# Changes to a minibinder against sirohydrochlorin cobaltochelatase

The target was sirohydrochlorin cobaltochelatase from Brachymonas denitrificans.

Target sequence: MTEMDGALLVAHGSRDPAWSQPFEAVAQLLKAGRPGLAVELGFVEIQEPKCLAAGDALARQGCRHVLVIPMFLGAGHHVRVDMAKLLEQLSANWRGVEWRLAPAIGEMPAFHQAVAGVLNEALRTRLDV

Starting binder sequence: SVRRDVAEYFREALRAYREAKGDKKKAIRALGELSREFVKRELAAGGLSEEDRIVLAAGVLFAPFYIRQLLEAEN

Structure prediction before any mutation:
Amino acid sequence: MTEMDGALLVAHGSRDPAWSQPFEAVAQLLKAGRPGLAVELGFVEIQEPKCLAAGDALARQGCRHVLVIPMFLGAGHHVRVDMAKLLEQLSANWRGVEWRLAPAIGEMPAFHQAVAGVLNEALRTRLDV
Amino acid sequence: SVRRDVAEYFREALRAYREAKGDKKKAIRALGELSREFVKRELAAGGLSEEDRIVLAAGVLFAPFYIRQLLEAEN
């Protein structure tokens, strides 16, 4: 079964609560495109909710197949270890839920192509001046 | 096009960062407001394909990743 019914967006937190707003905007885009998808945003540190609590919320909503999406430009060793630990904890807490780890968003070819497209558009506009 | 809209959003985000003149709270709040209003406008216009939503998401995230790097470098 490959159809996901939940998405856990994982981001770094900040001392400023407004930091969450761009990630919340992405969550809105996901929900608009897939109205049946449950989406929760969790933070690694500082801000609430923490990742584990956000994952718990998805499970309580009845999700059975959750994609965990690290909202980072890259996934070095520390990020990979932290995500593995998170999935291990979630799997232990919710044995009836499949938790899958996506690549960090900055490592996805679709993200690279989208950013390049935006940059190409910005370059074209300058050249047209 | 969605790509053109995202490019303009990115320029607006950078402008807001520069106008904050190192005030991290001001920069973060301005970026949050810009991202929320941008997504609201694009959704209200309707007609977004799946690819359009991917481009929007990437654009909305790219500005805060870049601006966070700038803010942390000022510590």

Binding was never measured, and every structure and outcome described here was a computational prediction.

1. I28Q+R53K gave a far lower predicted affinity than the starting design, which remained the incumbent. Binder Ile28, on helix 2, had rested against target Asp16, Ala18 and Trp19, and binder Arg53, on helix 3, against target Gly33. With both changed, the binder could not be placed reliably. Lysine kept the positive charge, whereas glutamine put a polar amide where a hydrocarbon had met the tryptophan. That made I28Q the likelier cause, though neither change was tested alone.

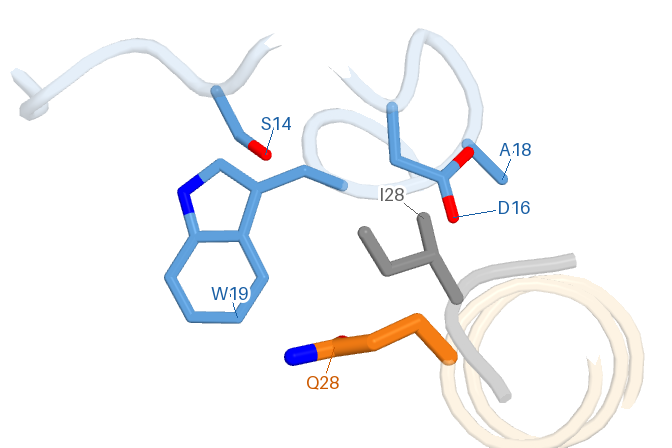
I28Q with target Ser14, Asp16, Ala18 and Trp19; close-ups show the old side chain in gray, the new one in orange and target residues in blue. Only one of the repeated predictions is pictured each time, with dashes for its possible hydrogen bonds; the description keeps to bonds found in a majority of the models.

2. The predicted effect of R4Q+A7G was about neutral, and the incumbent stayed. On helix 1, Gln4 gave up the salt bridge from Arg4 to target Glu121, and Gly7 only grazed target Val118, where Ala7 had sat against target Ala122. Binder Phe10 gained a contact with target Val118, while binder Arg3, Glu33 and Ala57 lost contacts. The salt bridge therefore seemed dispensable, unless the new phenylalanine contact made up for it.

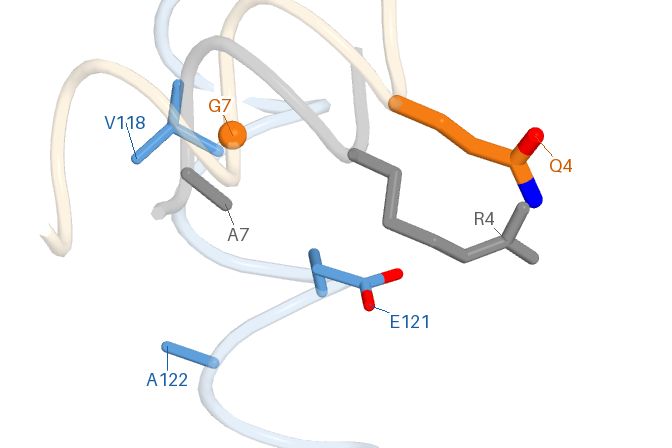
R4Q+A7G beside target Val118, Glu121 and Ala122.

3. V39L was strongly disfavored by the calculation and was dropped. Binder Val39, on helix 2, had touched target Ala25 and Leu29. Leucine kept both partners and also reached target Gln28, so the contacts did not explain the loss. Leucine branches one carbon farther from the backbone than valine, and that shape may have fitted poorly against the target helix.

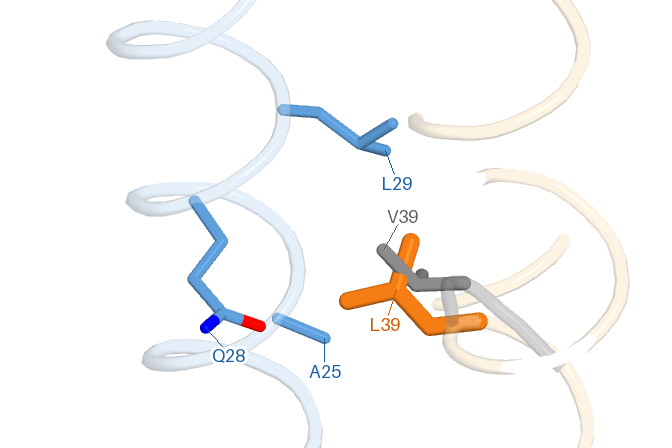
V39L facing target Ala25, Gln28 and Leu29.

4. With I28V+L56R, predicted affinity was much lower, and the incumbent stood. Binder Ile28 had covered target Asp16, Ala18 and Trp19, and Leu56 on helix 3 had met target Leu29; the new design had no dependable binding mode. Valine shortened the first side chain, and arginine brought a charge to a contact between leucines. Either could have weakened the hydrophobic packing.

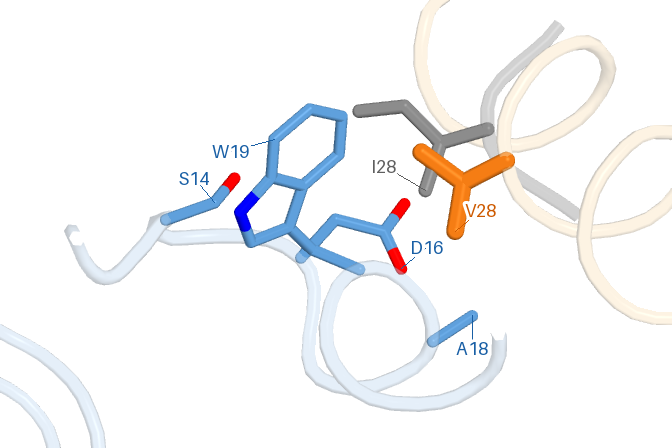
I28V, laid onto the earlier design's pose, with target Ser14, Asp16, Ala18 and Trp19.

5. L43V had a negative predicted effect and was not kept. Binder Leu43, on helix 2, had spanned target Leu29 and Ala32, but the shorter valine reached only Ala32. Binder Arg53 picked up a contact with target Leu29, apparently without making good the loss. This position seemed to benefit from the reach of leucine.

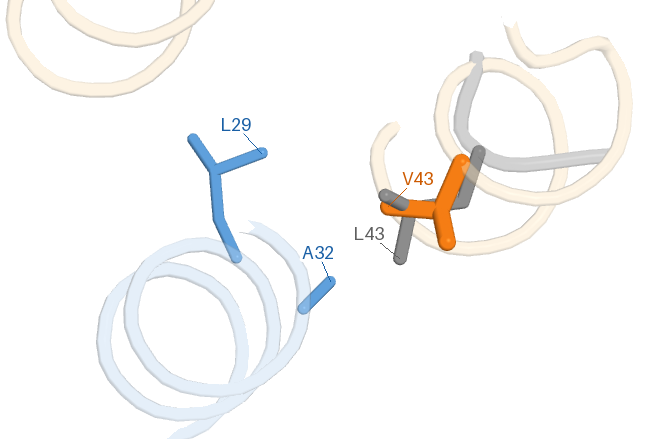
L43V next to target Leu29 and Ala32.

6. The calculation strongly disfavored L56Q+L61I, leaving the incumbent in place. On helix 3, Leu56 had contacted target Leu29, and Leu61 had sat among target Phe23, Val26, Met71 and Ile105. The modelled complex became too uncertain to show new contacts. A polar glutamine may have suited the first site poorly, or isoleucine may have been the wrong shape for the hydrophobic pocket at the second.

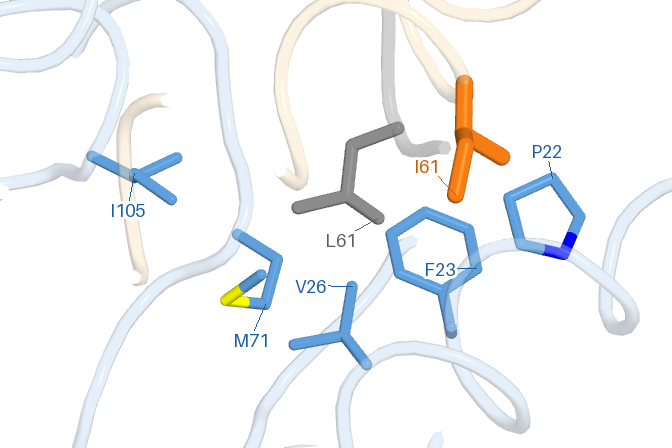
L61I among target Pro22, Phe23, Val26, Met71 and Ile105.

7. Predicted affinity was far lower for G32F+V60I, and the pair was discarded. Binder Gly32, on helix 2, had just brushed target Gln21 and Pro22, while Val60, on helix 3, had lain against target Pro22 and Val26. No convincing complex emerged afterwards. Both changes added bulk around the same target proline, which suggested crowding, though their separate effects were unknown.

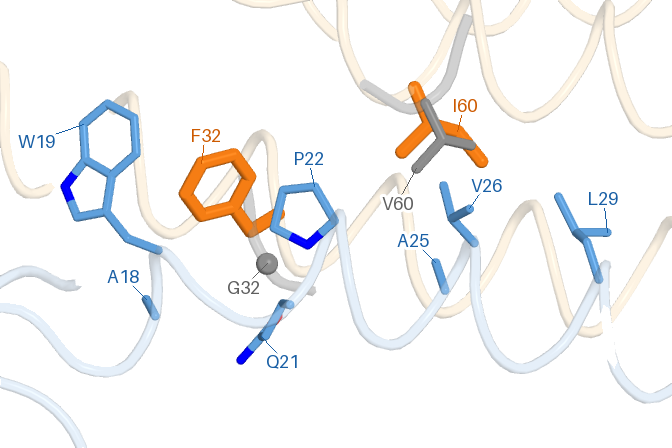
G32F+V60I around target Trp19, Gln21, Pro22, Val26 and their neighbors.

8. V39I left predicted affinity essentially unchanged, so the incumbent kept its valine. Binder Ile39 touched target Ala25 and Leu29, as Val39 had. Elsewhere, binder Ile54 gained target Ala110, while binder Ala7 and Phe65 lost target Ala122 and Ile105, respectively. Isoleucine matches leucine in size but branches at the beta carbon like valine, so the contrast with design 3 suggested that shape mattered more than volume here.

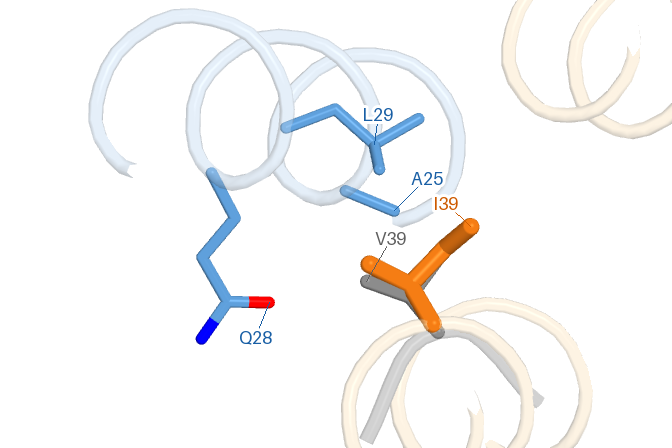
V39I facing target Ala25, Gln28 and Leu29.

9. K25N+S35F had a strongly negative predicted effect, and neither change was retained. On helix 2, Lys25 had made only glancing contact with target Asp16, whereas Ser35 had sat directly against target Pro22. The altered binder found no reliable position. A phenyl ring probably needed more room than the serine site offered, although removing a positive charge near the aspartate could also have contributed.

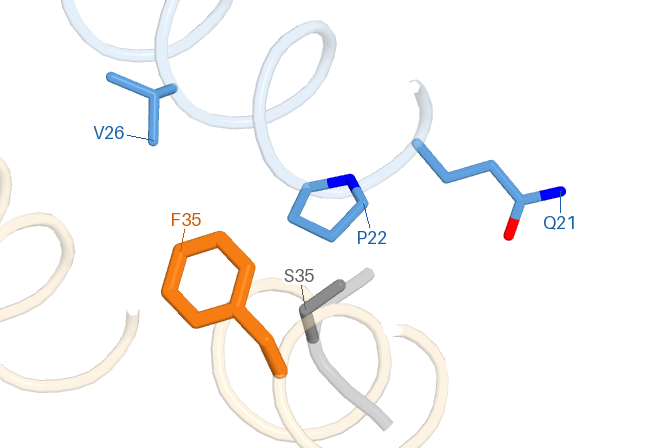
S35F near target Gln21, Pro22 and Val26.

10. R53S+A58F was heavily disfavored by the calculation, and the starting design remained the incumbent. On helix 3, Arg53 had reached target Gly33, and Ala58 had fitted against target Phe111. The new placement could not be trusted. Aromatic rings can pack well together, but a gap already bridged by a methyl group may have had no space for one. Shortening residue 53 was another possible cause.

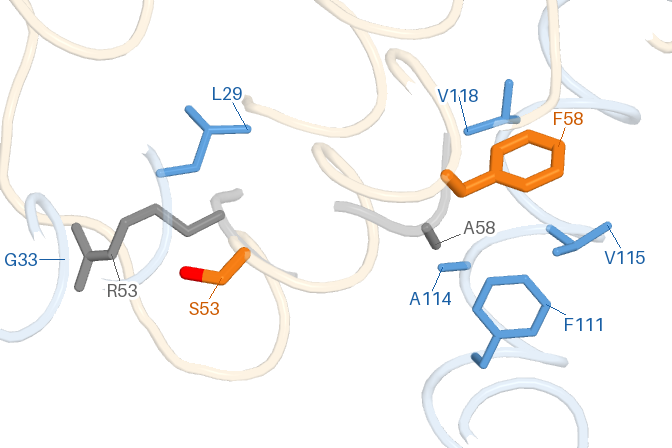
R53S+A58F with target Leu29, Gly33, Phe111, Ala114, Val115 and Val118.

11. A7V+E33R gave a higher predicted affinity and became the incumbent. On helix 1, Ala7 had contacted only target Ala122, while Val7 also lay against target Val118 and Glu121. On helix 2, residue 33 kept its backbone hydrogen bond to target Gln21, an interaction that needs no particular side chain. Fuller packing by valine was the more visible explanation, but an effect of the charge reversal could not be excluded.

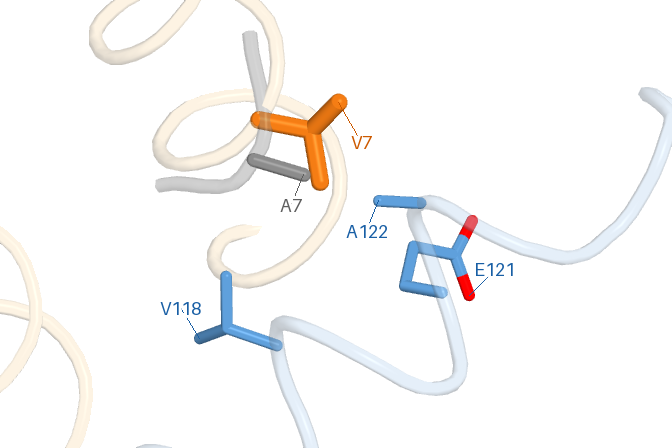
A7V beside target Val118, Glu121 and Ala122.

12. The predicted effect of R29Y+R36H was strongly negative, and the new incumbent stayed. On its helix 2, Arg29 had formed a salt bridge with target Asp16 and touched target Ala18, while Arg36 had leaned on target Gln21. Replacing both left the binding mode unresolved. Tyrosine cannot form that salt bridge, and histidine is shorter than arginine and mostly neutral, so lost charge or lost reach may have been responsible.

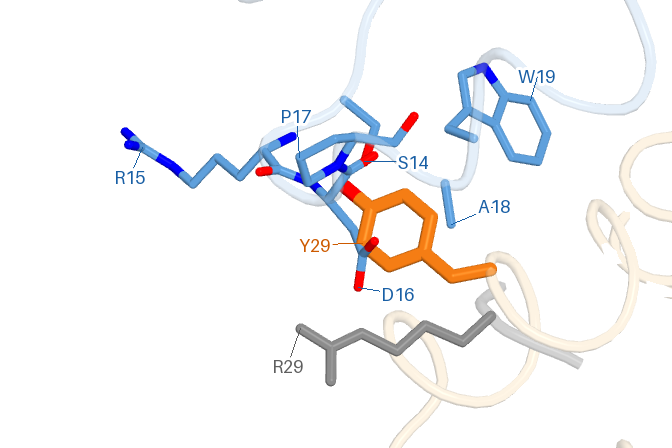
R29Y, laid onto the earlier design's pose, along target Ser14 through Trp19.

13. A58D made predicted affinity much lower and was rejected. Binder Ala58 had pressed against target Phe111, and with aspartate there the calculation found no credible arrangement. The likely cost was burying a carboxylate against a nonpolar ring. Together with design 10, this single change suggested that position 58 needed a small, nonpolar side chain.

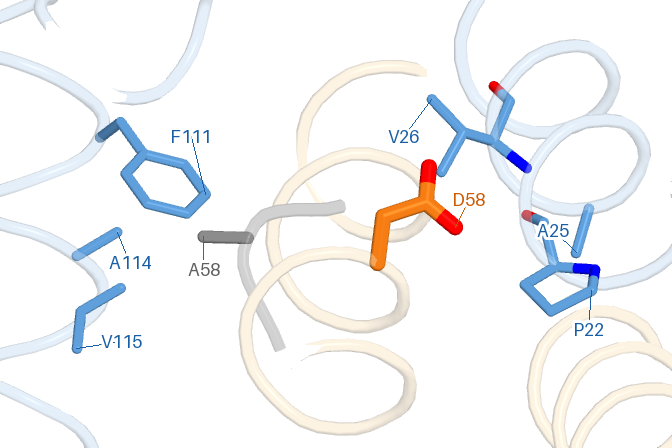
A58D, laid onto the earlier design's pose, with target residues including Phe111, Ala114 and Val115.

14. The calculation disfavored R53Q+V60A by a wide margin, so the incumbent held. Binder Arg53 had touched target Gly33, and binder Val60 had covered target Pro22 and Val26; new contacts could not be assigned with confidence. Alanine may have left a gap where isoleucine in design 7 may have been too large. Both designs carried a second change, however, so the preference for valine remained an inference.

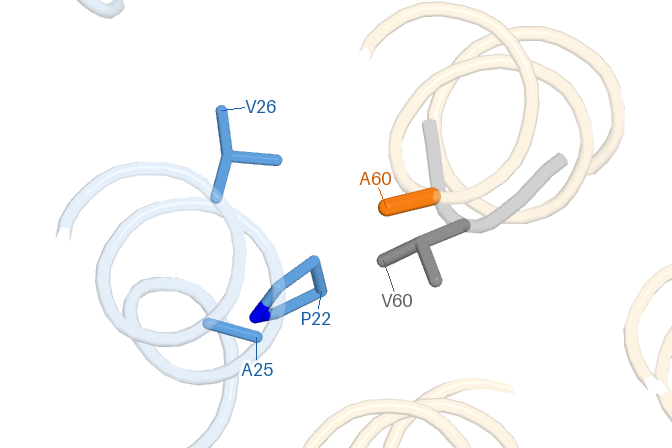
V60A opposite target Pro22, Ala25 and Val26.

15. For R4H+R29N the predicted effect was strongly negative, and both changes were dropped. Binder Arg4 had only skimmed target Glu121 in the incumbent, whereas binder Arg29 had paired with target Asp16 and rested on target Ala18. The design lacked a well-defined position on the target. Since Arg4 had been replaced without harm in design 2, and design 12 had also removed Arg29, the loss of Arg29 was the more plausible cause.

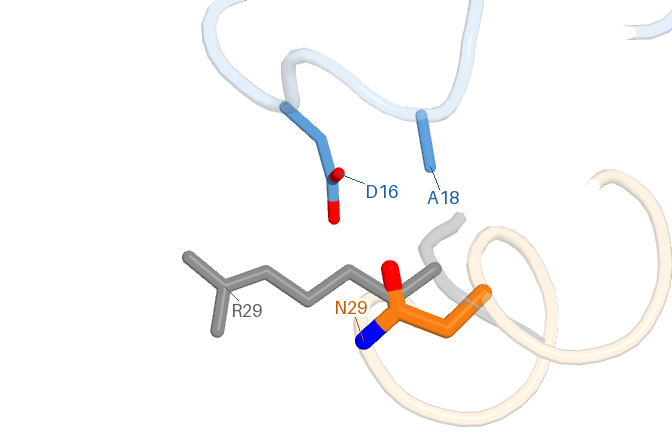
R29N near target Asp16 and Ala18.

16. Predicted affinity was far lower with L61F, which was not carried forward. Binder Leu61 had contacted target Phe23, Val26, Met71 and Ile105, but phenylalanine kept only Phe23 and Met71. Binder Phe65, a helical turn away, also lost target Ile105 and Phe111. The larger, flat ring apparently fitted the pocket less well and disturbed its neighbor, so hydrophobicity alone did not seem sufficient.

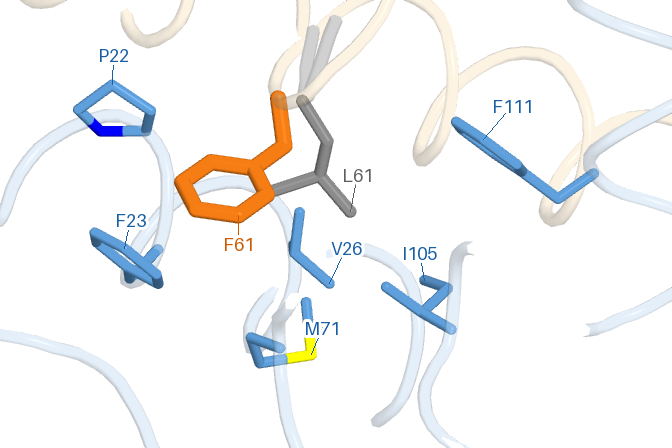
L61F among target Pro22, Phe23, Val26, Met71, Ile105 and Phe111.

17. R3K+V7I was favored by the calculation and replaced the incumbent. On helix 1, Lys3 kept the contacts of Arg3 with target Gly117 and Glu121. Binder Ile7 retained target Val118, Glu121 and Ala122 and extended to target Leu127. Binder Arg11 gained a hydrogen bond to the backbone of target Asp128, and binder Val55 met target Ala114. Against this, binder Phe62 lost target Val115, and binder Arg4 came near the like charge of target Arg124. The added reach of isoleucine plausibly helped, although it was not separated from R3K.

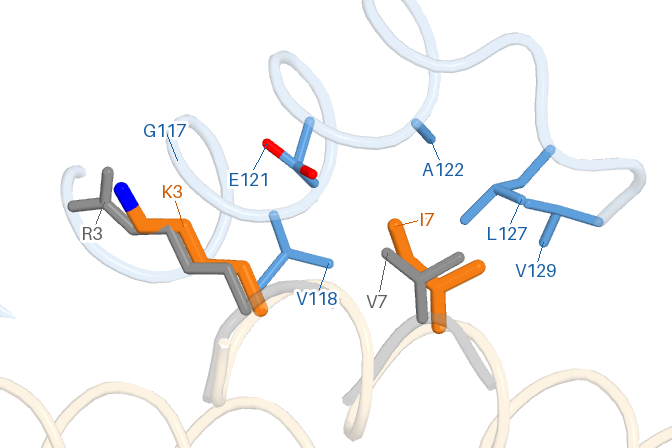
R3K+V7I with target Gly117, Val118, Glu121, Ala122, Leu127 and Val129.

18. P64A had a large positive predicted effect and was kept. On helix 3, Ala64 touched target Trp19 and Pro22 just as Pro64 had, and the differences lay elsewhere. Binder Phe65 gained target Phe23, binder Arg68 formed a hydrogen bond to the backbone of target Gly13, and binder Arg53 reached target Leu29, while binder Leu43 lost target Ala32. Proline lacks the amide hydrogen needed for regular helical bonding, so alanine may have let the helix settle more closely on the target.

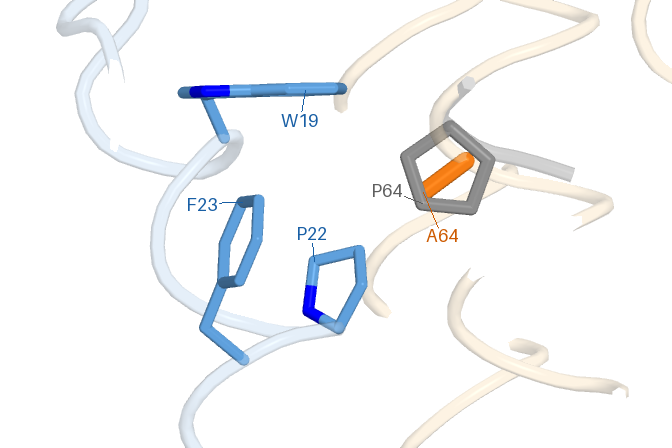
P64A against target Trp19, Pro22 and Phe23.

Design 18 was the best overall. It carried R3K+A7I+E33R+P64A relative to the start, with a far higher predicted affinity and a confidently modelled interface.

Final binder sequence: SVKRDVIEYFREALRAYREAKGDKKKAIRALGRLSREFVKRELAAGGLSEEDRIVLAAGVLFAAFYIRQLLEAEN

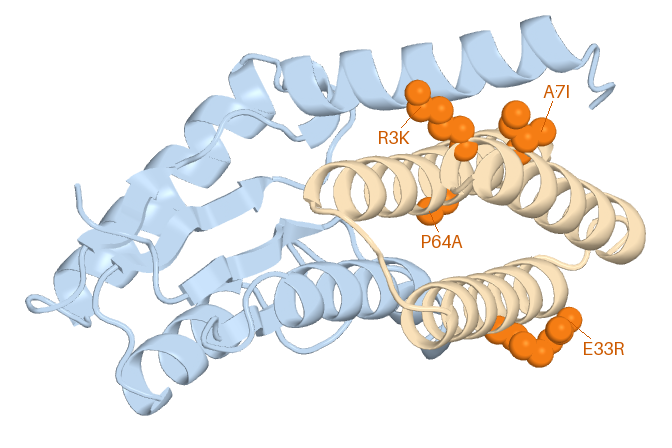
The whole final complex, with the target in pale blue, the binder in pale orange and the side chains that differ from the start as orange spheres.

Overall, the predictions favored a closely fitted hydrophobic face on binder helix 3. Binder Leu61 occupied the pocket formed by target Phe23, Val26, Met71 and Ile105, and binder Phe65, which was never varied, covered target Phe23, Met71, Phe72, Leu73 and Ile105. Around them, the preferred binder residues were a small alanine at 58, apparently valine at 60, and alanine in place of proline at 64, the clearest gain from a single change.

On helix 2, the calculation preferred beta-branched valine or isoleucine at 39 and leucine at 43, which joined binder Leu56 around target Leu29. Paired changes gave less certain support for a hydrophobic Ile28 against target Trp19, Arg29 near target Asp16, and small residues at binder positions 32 and 35 beside target Pro22. The same caution applied to keeping binder Arg53 and to a larger aliphatic residue at position 7 of helix 1, where isoleucine reached from target Val118 to Leu127.

The predictions argued against aspartate at binder position 58, phenylalanine at 61, leucine at 39 and valine at 43. More tentatively, they also disfavored polar or charged replacements for binder Ile28 and Leu56, and added bulk around target Pro22. Extra size seemed useful at the edge of the interface on helix 1, while the center appeared to need side chains of closely matched shape.